Scientist: How does a small helical protein hold on to a surface made mostly of β-strand? The site offers exposed backbone, a greasy patch, tyrosines and scattered charges, so a binder has to satisfy very different chemistries at once. The target is bacterial thymidylate synthase.
Target sequence: MQRPTLAAVVQISPDVVFRELDGGMVILNLAGGTYYGLDEVGTRAWTLIRDGGALRRVLEALQSEYDVAPSVLERDLLDLVGRLCEKGLASVSPDST
Starting binder: PEMTFEEALEKYKDDPEYKKIVKEAAKELGLEEEEEEEEEEIKRIVKIAVAAAMGVLKFNKKPINKSMKKEIIEFAKEVKEILEQ

Computed backbone of the complex, before any changes:
Amino acid sequence: MQRPTLAAVVQISPDVVFRELDGGMVILNLAGGTYYGLDEVGTRAWTLIRDGGALRRVLEALQSEYDVAPSVLERDLLDLVGRLCEKGLASVSPDST
Amino acid sequence: PEMTFEEALEKYKDDPEYKKIVKEAAKELGLEEEEEEEEEEIKRIVKIAVAAAMGVLKFNKKPINKSMKKEIIEFAKEVKEILEQ
């Protein structure tokens, strides 16, 4: 699967169950029989995606909240989303044009 | 971290903290250890939910205190509810 762009809208798979735990996230993929964990930054990204999956907006929020180079956050966010889609935890669609 | 359900169950099966949390979750859900049919599948998913939550907390170097045990149990209840519809 190719890496998504910031024009993408991300949707959480209906087949996952997740919960925030002490700033991290546990995610069960009930369809695939695996679990995944996220650290604090990944958890914030997941939460922003759940609340509104437009990656441009998600990135802007992360960049305002973390003192990390903006290009590093962008790369890490796109890598995370690509991994989530590869694992069946999320899907992407293009932004409305 | 990433792990299959089978790997997670095997990793924690003898952990005393894990076994205590699973027992508490099963008790709150009214599950008996001796049931083999539909309850076995539910008991398995409860065990998986506890193992996954513990694994994530440990990987993120977070303590499993009383408040967090309650959160783990609530996660297991949520997972069971979704499985049952």

Colleague: The starting binder, our first current lead, addresses each part. Its first strand pairs with target backbone from Gly33 to Gly37, helix 3 lies over Tyr35 and Val26, and helix 4 brings Phe75 to the greasy patch and Glu71 and Glu78 to Arg19. Everything here, structures and outcomes alike, is computed by comparing a prediction model's scores for each interface; nothing is measured. Each variant is built on the current lead, which changes only when a variant beats it.

Scientist: What happens to affinity for the target when Glu2Leu + Pro63Ala is introduced into the binder?

Colleague: Predicted affinity holds steady, so the lead stays as it is. Glu2, on the first strand, rests against the target's Tyr36 and Lys87 and forms a salt bridge with Lys87. Leu2 gives up that charge pairing but still covers both residues and adds Thr34, so greasy contact may offset the lost charge. Pro63, in a loop, only grazes Asp22, and Ala63 has no lasting contact. Pro1 also loses its packing against Gly37.

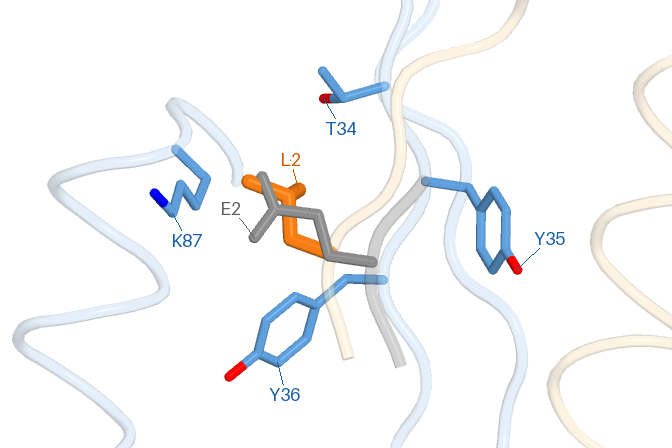
Close-up of Glu2Leu with the target's Thr34, Tyr35, Tyr36 and Lys87; the old side chain is gray, the new one orange and the target blue. Only one of the repeated predictions is pictured each time, with dashes for its possible hydrogen bonds; the discussion ignores those that don't recur across predictions.

Scientist: What's the verdict on Ile45Met?

Colleague: Favourable: binding is predicted to improve, and Met45 joins the current lead. Ile45, on helix 3, lightly touches the target's Leu30. Met45 lightly touches both Leu28 and Leu30. A longer, flexible, nonpolar side chain plausibly suits this greasy spot, though the contact gained is small.

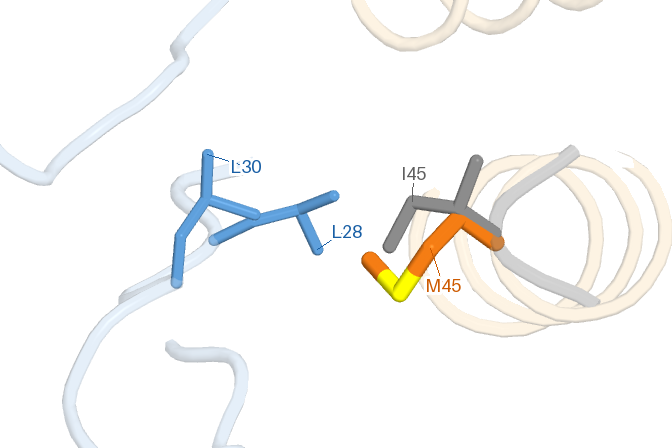
Close-up of Ile45Met with the target's Leu28 and Leu30.

Scientist: Would Phe5Lys leave the binder binding the target any differently from the current lead?

Colleague: Yes, more weakly, by prediction, so Phe5 stays. On helix 1, Phe5 covers the target's Leu28, Gly33 and Thr34, while its backbone hydrogen-bonds with Gly33's. Lys5 keeps that backbone bond, and its side chain adds one to the backbone of Gly32, but it loses Thr34. Elsewhere, Phe75 loses Leu28, while Ile48 gains Leu28 and Ile82 gains Leu30. The likely cost is a charged chain replacing an aromatic ring beside a leucine.

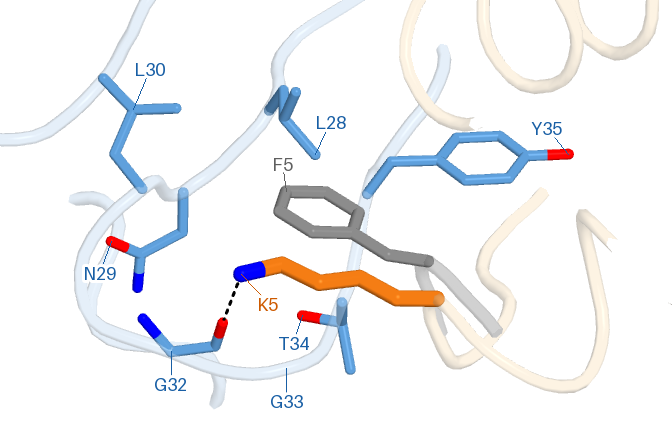
Close-up of Phe5Lys with the target's Leu28, Asn29, Leu30, Gly32, Gly33, Thr34 and Tyr35.

Scientist: What happens to affinity when Ala52Ser is introduced?

Colleague: It is expected to hold steady, and the lead keeps Ala52. This helix 3 residue sits against the target's Tyr35, and so does Ser52. Phe5 also picks up Tyr35, and Asn60 picks up Asp39. Serine is nearly as small as alanine, which probably explains why the site accepts it.

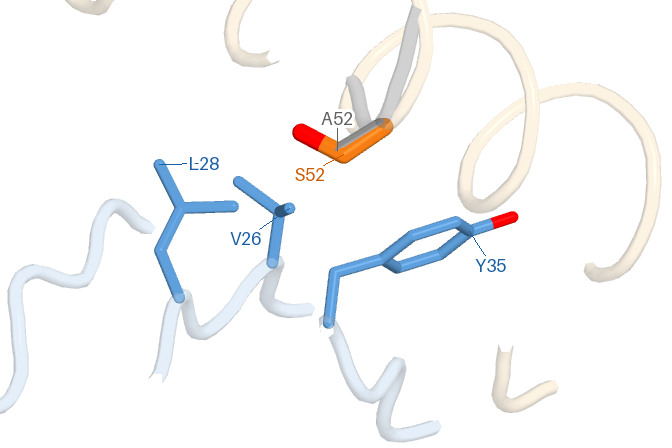
Close-up of Ala52Ser with the target's Val26, Leu28 and Tyr35.

Scientist: And the verdict on Ala8Lys?

Colleague: Unfavourable, with weaker binding predicted; Ala8 remains. Ala8, on helix 1, nestles against the target's Tyr35, whereas Lys8 only brushes it. The first strand suffers too: Pro1 loses both its backbone hydrogen bond and its packing with Gly37, and Glu2 loses Tyr36. Val56 gains Met25 and Asn60 gains Asp39, without rescuing the variant. A long, charged side chain is probably too big for this spot.

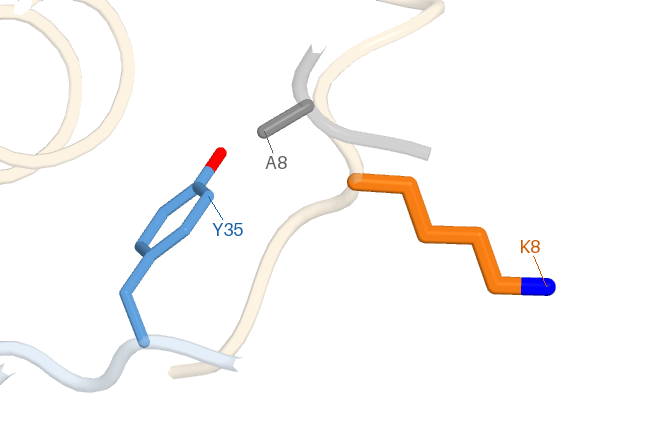
Close-up of Ala8Lys with the target's Tyr35.

Scientist: Would Glu74Phe make the binder bind any differently from the current lead?

Colleague: No, essentially no differently, according to the model, so Glu74 stays. On helix 4, Glu74 just reaches the target's Arg19, while Phe74 lies firmly against it. The added contact may be offset by losing a negative charge near a positive one.

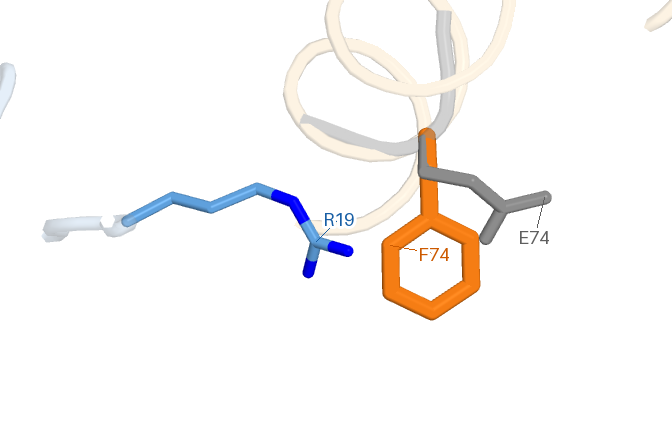
Close-up of Glu74Phe with the target's Arg19.

Scientist: What does Pro1Ser do to affinity?

Colleague: Predicted affinity rises, and Ser1 enters the lead beside Met45. Pro1, at the binder's start, pairs backbone to backbone with the target's Gly37 and also packs against it. Ser1 keeps the hydrogen bond but loses the packing. The contacts therefore don't explain the gain.

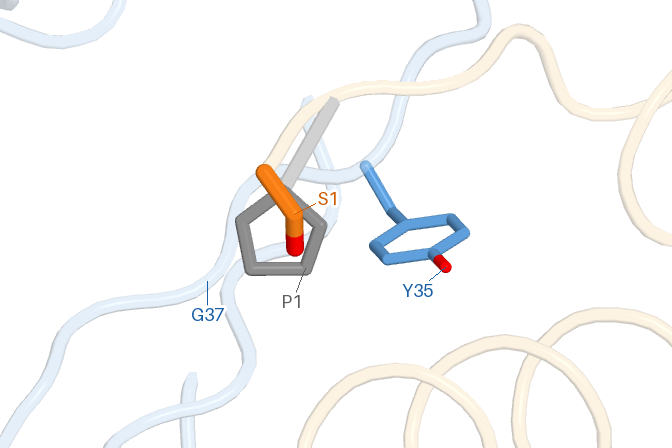
Close-up of Pro1Ser with the target's Tyr35 and Gly37.

Scientist: What's the verdict on Pro63Leu?

Colleague: Neutral: predicted binding is unchanged, and Pro63 stays. The proline's faint loop contact with the target's Asp22 disappears, and Leu63 finds no lasting partner. A greasy side chain has little to gain beside an acid.

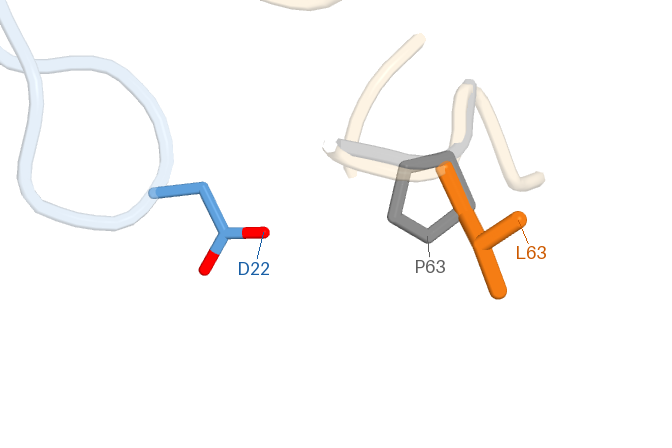
Close-up of Pro63Leu with the target's Asp22.

Scientist: Would Val22Ala + Lys69Met change how strongly the binder holds the target?

Colleague: Yes, it is modelled as binding more weakly, so neither substitution is kept. Val22, on helix 2, and Lys69, on helix 4, have no steady contact with the target before or after. The one change is a gain, Val79 against the target's Val17. The contacts don't explain the loss, and the pair can't be separated.

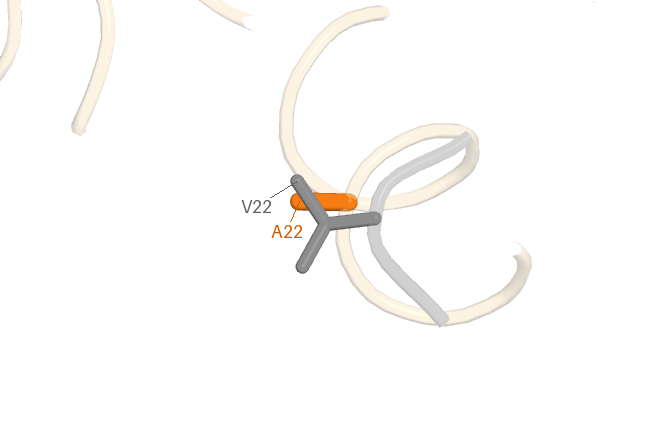
Close-up of Val22Ala, with no target residue close enough to be drawn.

Scientist: What happens to affinity with Ile48Trp + Lys62Met?

Colleague: It is predicted to fall sharply, and the lead is unchanged. Lys62, in a loop, rests on the target's Asp22 and forms a salt bridge with Glu40; Met62 only skims Asp22. On helix 3, Ile48 loses its light touch on Leu28 when it becomes Trp48. Removing a positive charge beside two acids plausibly hurts, but the tryptophan may be just as responsible.

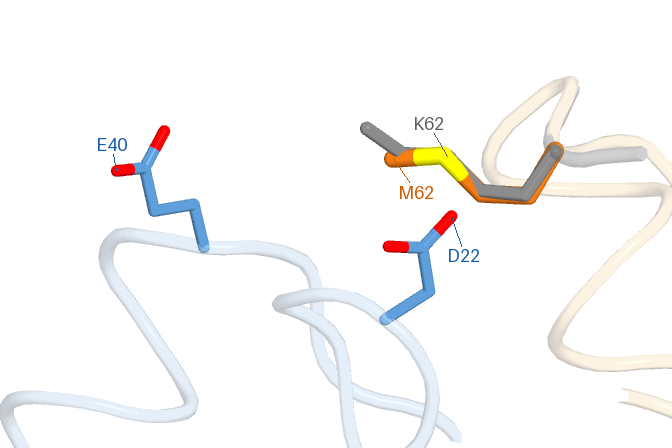
Close-up of Lys62Met with the target's Asp22 and Glu40.

Scientist: And the verdict on Ile82Thr?

Colleague: Neutral; the model sees no change in binding, and Ile82 stays. Near the end of helix 4, Ile82 sits against the target's Val17, and Thr82 does the same. Ile48 gains Leu28 and Val79 gains Val17. Threonine probably retains enough nonpolar surface for this spot.

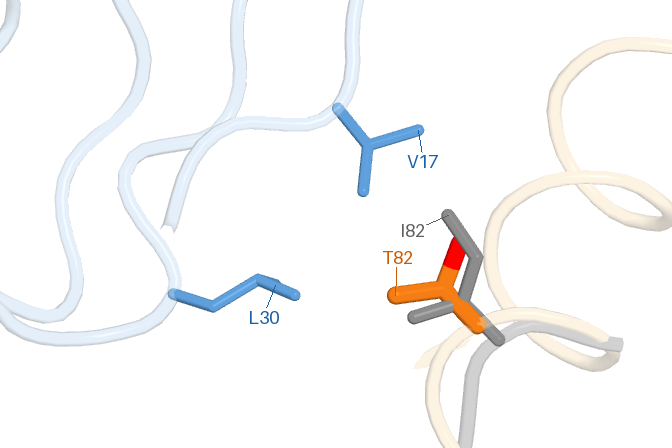
Close-up of Ile82Thr with the target's Val17 and Leu30.

Scientist: Would Ala53Trp + Lys62Asn leave binding any different?

Colleague: Yes, far weaker by prediction, so both original residues stay. Ala53, on helix 3, lightly touches the target's Leu21 and Val26. Trp53 spreads over Arg19, Glu20, Leu21, Met25 and Val26, yet Val56 loses Tyr35 and Gly37, and Asn60's side chain loses its hydrogen bond to Leu38's backbone. Asn62 gives up the salt bridge with Glu40 and merely skims Asp22. Tryptophan's bulk may displace its neighbours, but the lost lysine could matter too.

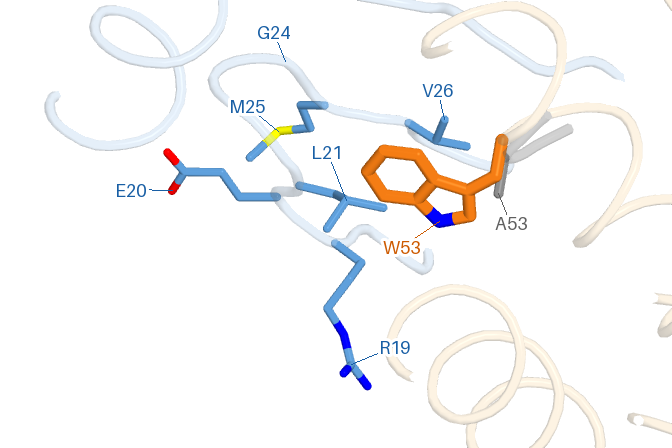
Close-up of Ala53Trp with the target's Arg19, Glu20, Leu21, Gly24, Met25 and Val26.

Scientist: What does Ala52Val do to affinity?

Colleague: Predicted affinity drops steeply, and Ala52 stays. Val52 still meets the target's Tyr35 and adds Val26 and Leu28. Meanwhile Ser1 loses its backbone bond with Gly37, and Glu2 loses Tyr36. Since serine is tolerated here, extra bulk is the likelier problem.

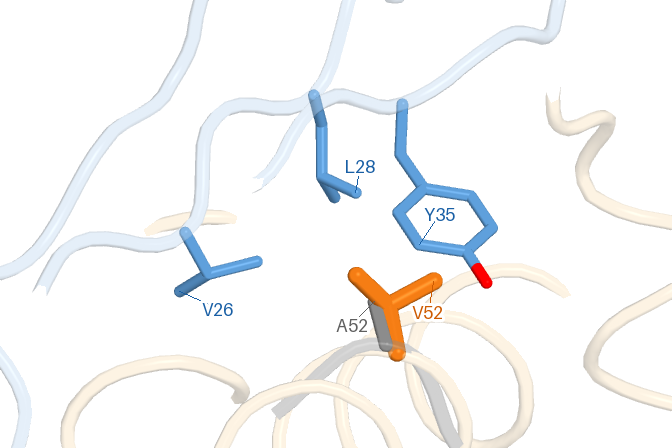
Close-up of Ala52Val with the target's Val26, Leu28 and Tyr35.

Scientist: What's the verdict on Met3Gly + Gly55Asp?

Colleague: Favourable: binding is predicted to improve, and both substitutions join the lead. On the first strand, Met3 pairs with the backbone of the target's Tyr35 and packs against it; Gly3 keeps only the pairing. On helix 3, Gly55 scarcely meets Tyr35, while Asp55 packs against it and hydrogen-bonds to it. Glu2 loses its packing on Lys87, and Val56 loses Tyr35. The new polar contact is a plausible source of the gain, but the two changes aren't tested apart.

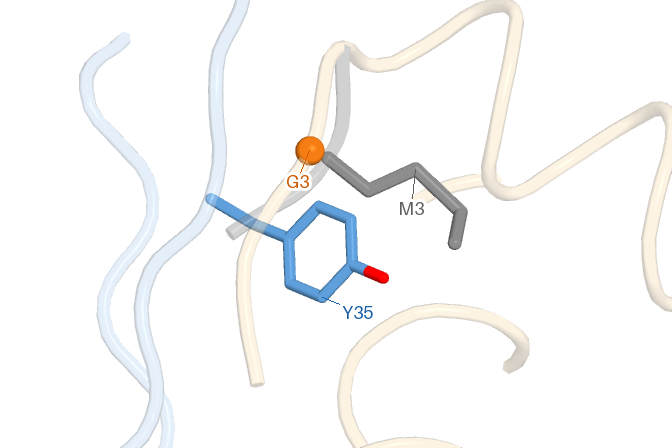
Close-up of Met3Gly with the target's Tyr35.

Scientist: Would Ala53Thr + Phe75Leu bind any differently from the current lead?

Colleague: Yes, more weakly, the model suggests, so neither is adopted. On helix 4, Phe75 spans the target's Val17, Phe18, Arg19, Val26 and Leu28; Leu75 loses Phe18 and Val26. Thr53 now packs on Leu21. Lys62 loses Asp22, and Ile82 swaps Val17 for Leu30, while Val56 gains Tyr35 and Glu78 gains Val17. Leucine's smaller surface may be the cost, though Thr53 can't be cleared.

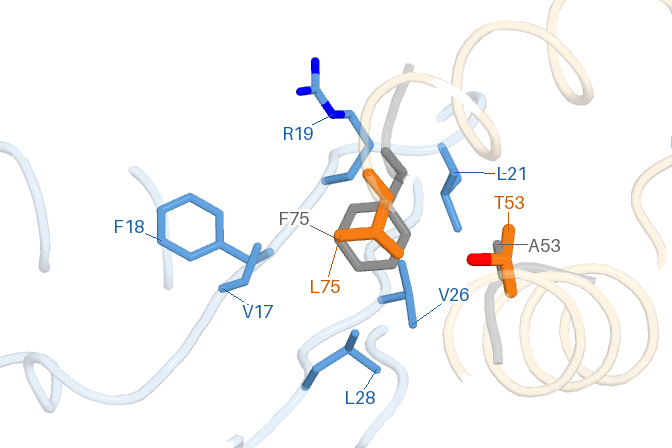
Close-up of Phe75Leu and Ala53Thr with the target's Val17, Phe18, Arg19, Leu21, Val26 and Leu28.

Scientist: What happens to affinity when Ala49Asp is introduced?

Colleague: It is predicted to fall a long way, and Ala49 stays. Ala49, on helix 3, lightly touches the target's Leu28. With Asp49 the model settles on no trustworthy arrangement, so there are no new contacts to read. A negative charge facing a greasy leucine is a reasonable suspect.

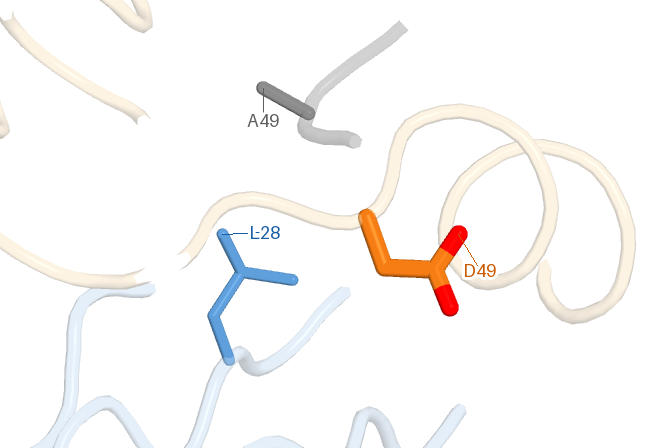
Close-up of Ala49Asp with the target's Leu28, the variant being laid onto the earlier design's pose.

Scientist: Which design stands as the overall best?

Colleague: The lead carrying Pro1Ser, Met3Gly, Ile45Met and Gly55Asp, which is predicted to bind far better than the starting design.
Final binder: SEGTFEEALEKYKDDPEYKKIVKEAAKELGLEEEEEEEEEEIKRMVKIAVAAAMDVLKFNKKPINKSMKKEIIEFAKEVKEILEQ

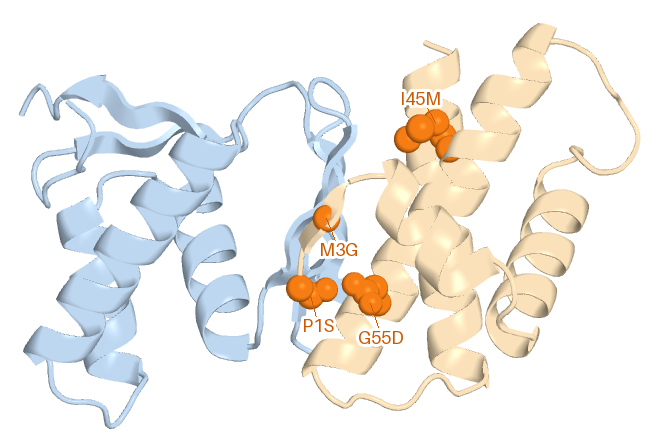
The whole final complex, with the target pale blue, the binder pale orange and the side chains that differ from the start shown as orange spheres.

Scientist: So what does this target want from a binder?

Colleague: The predictions favor a first strand whose backbone pairs with Gly37, Tyr35 and Gly33 through positions 1, 3 and 5. Small residues serve at 1 and 3, though Gly3 is tested only alongside Asp55. Position 5 wants an aromatic ring rather than a charge. Around Tyr35, positions 8 and 52 should stay small: lysine at 8 and valine at 52 both cost affinity in the model, while serine at 52 is tolerated. Asp55 looks useful as a polar partner for Tyr35.

Over the greasy patch, Met45 is favored, Phe75 looks better than leucine, and a negative charge at 49 is best avoided. Position 53 probably prefers alanine, but both replacements there came with other changes. The same doubt covers Lys62, whose positive charge suits Asp22 and Glu40. Glu71 and Glu78 match Arg19, and Asn60 reaches Leu38's backbone, though none of the three is tested. Positions 63, 74 and 82 look more forgiving. Above all, more contact isn't automatically better: Val52 and Trp53 both touch more of the target, in variants predicted to bind far worse.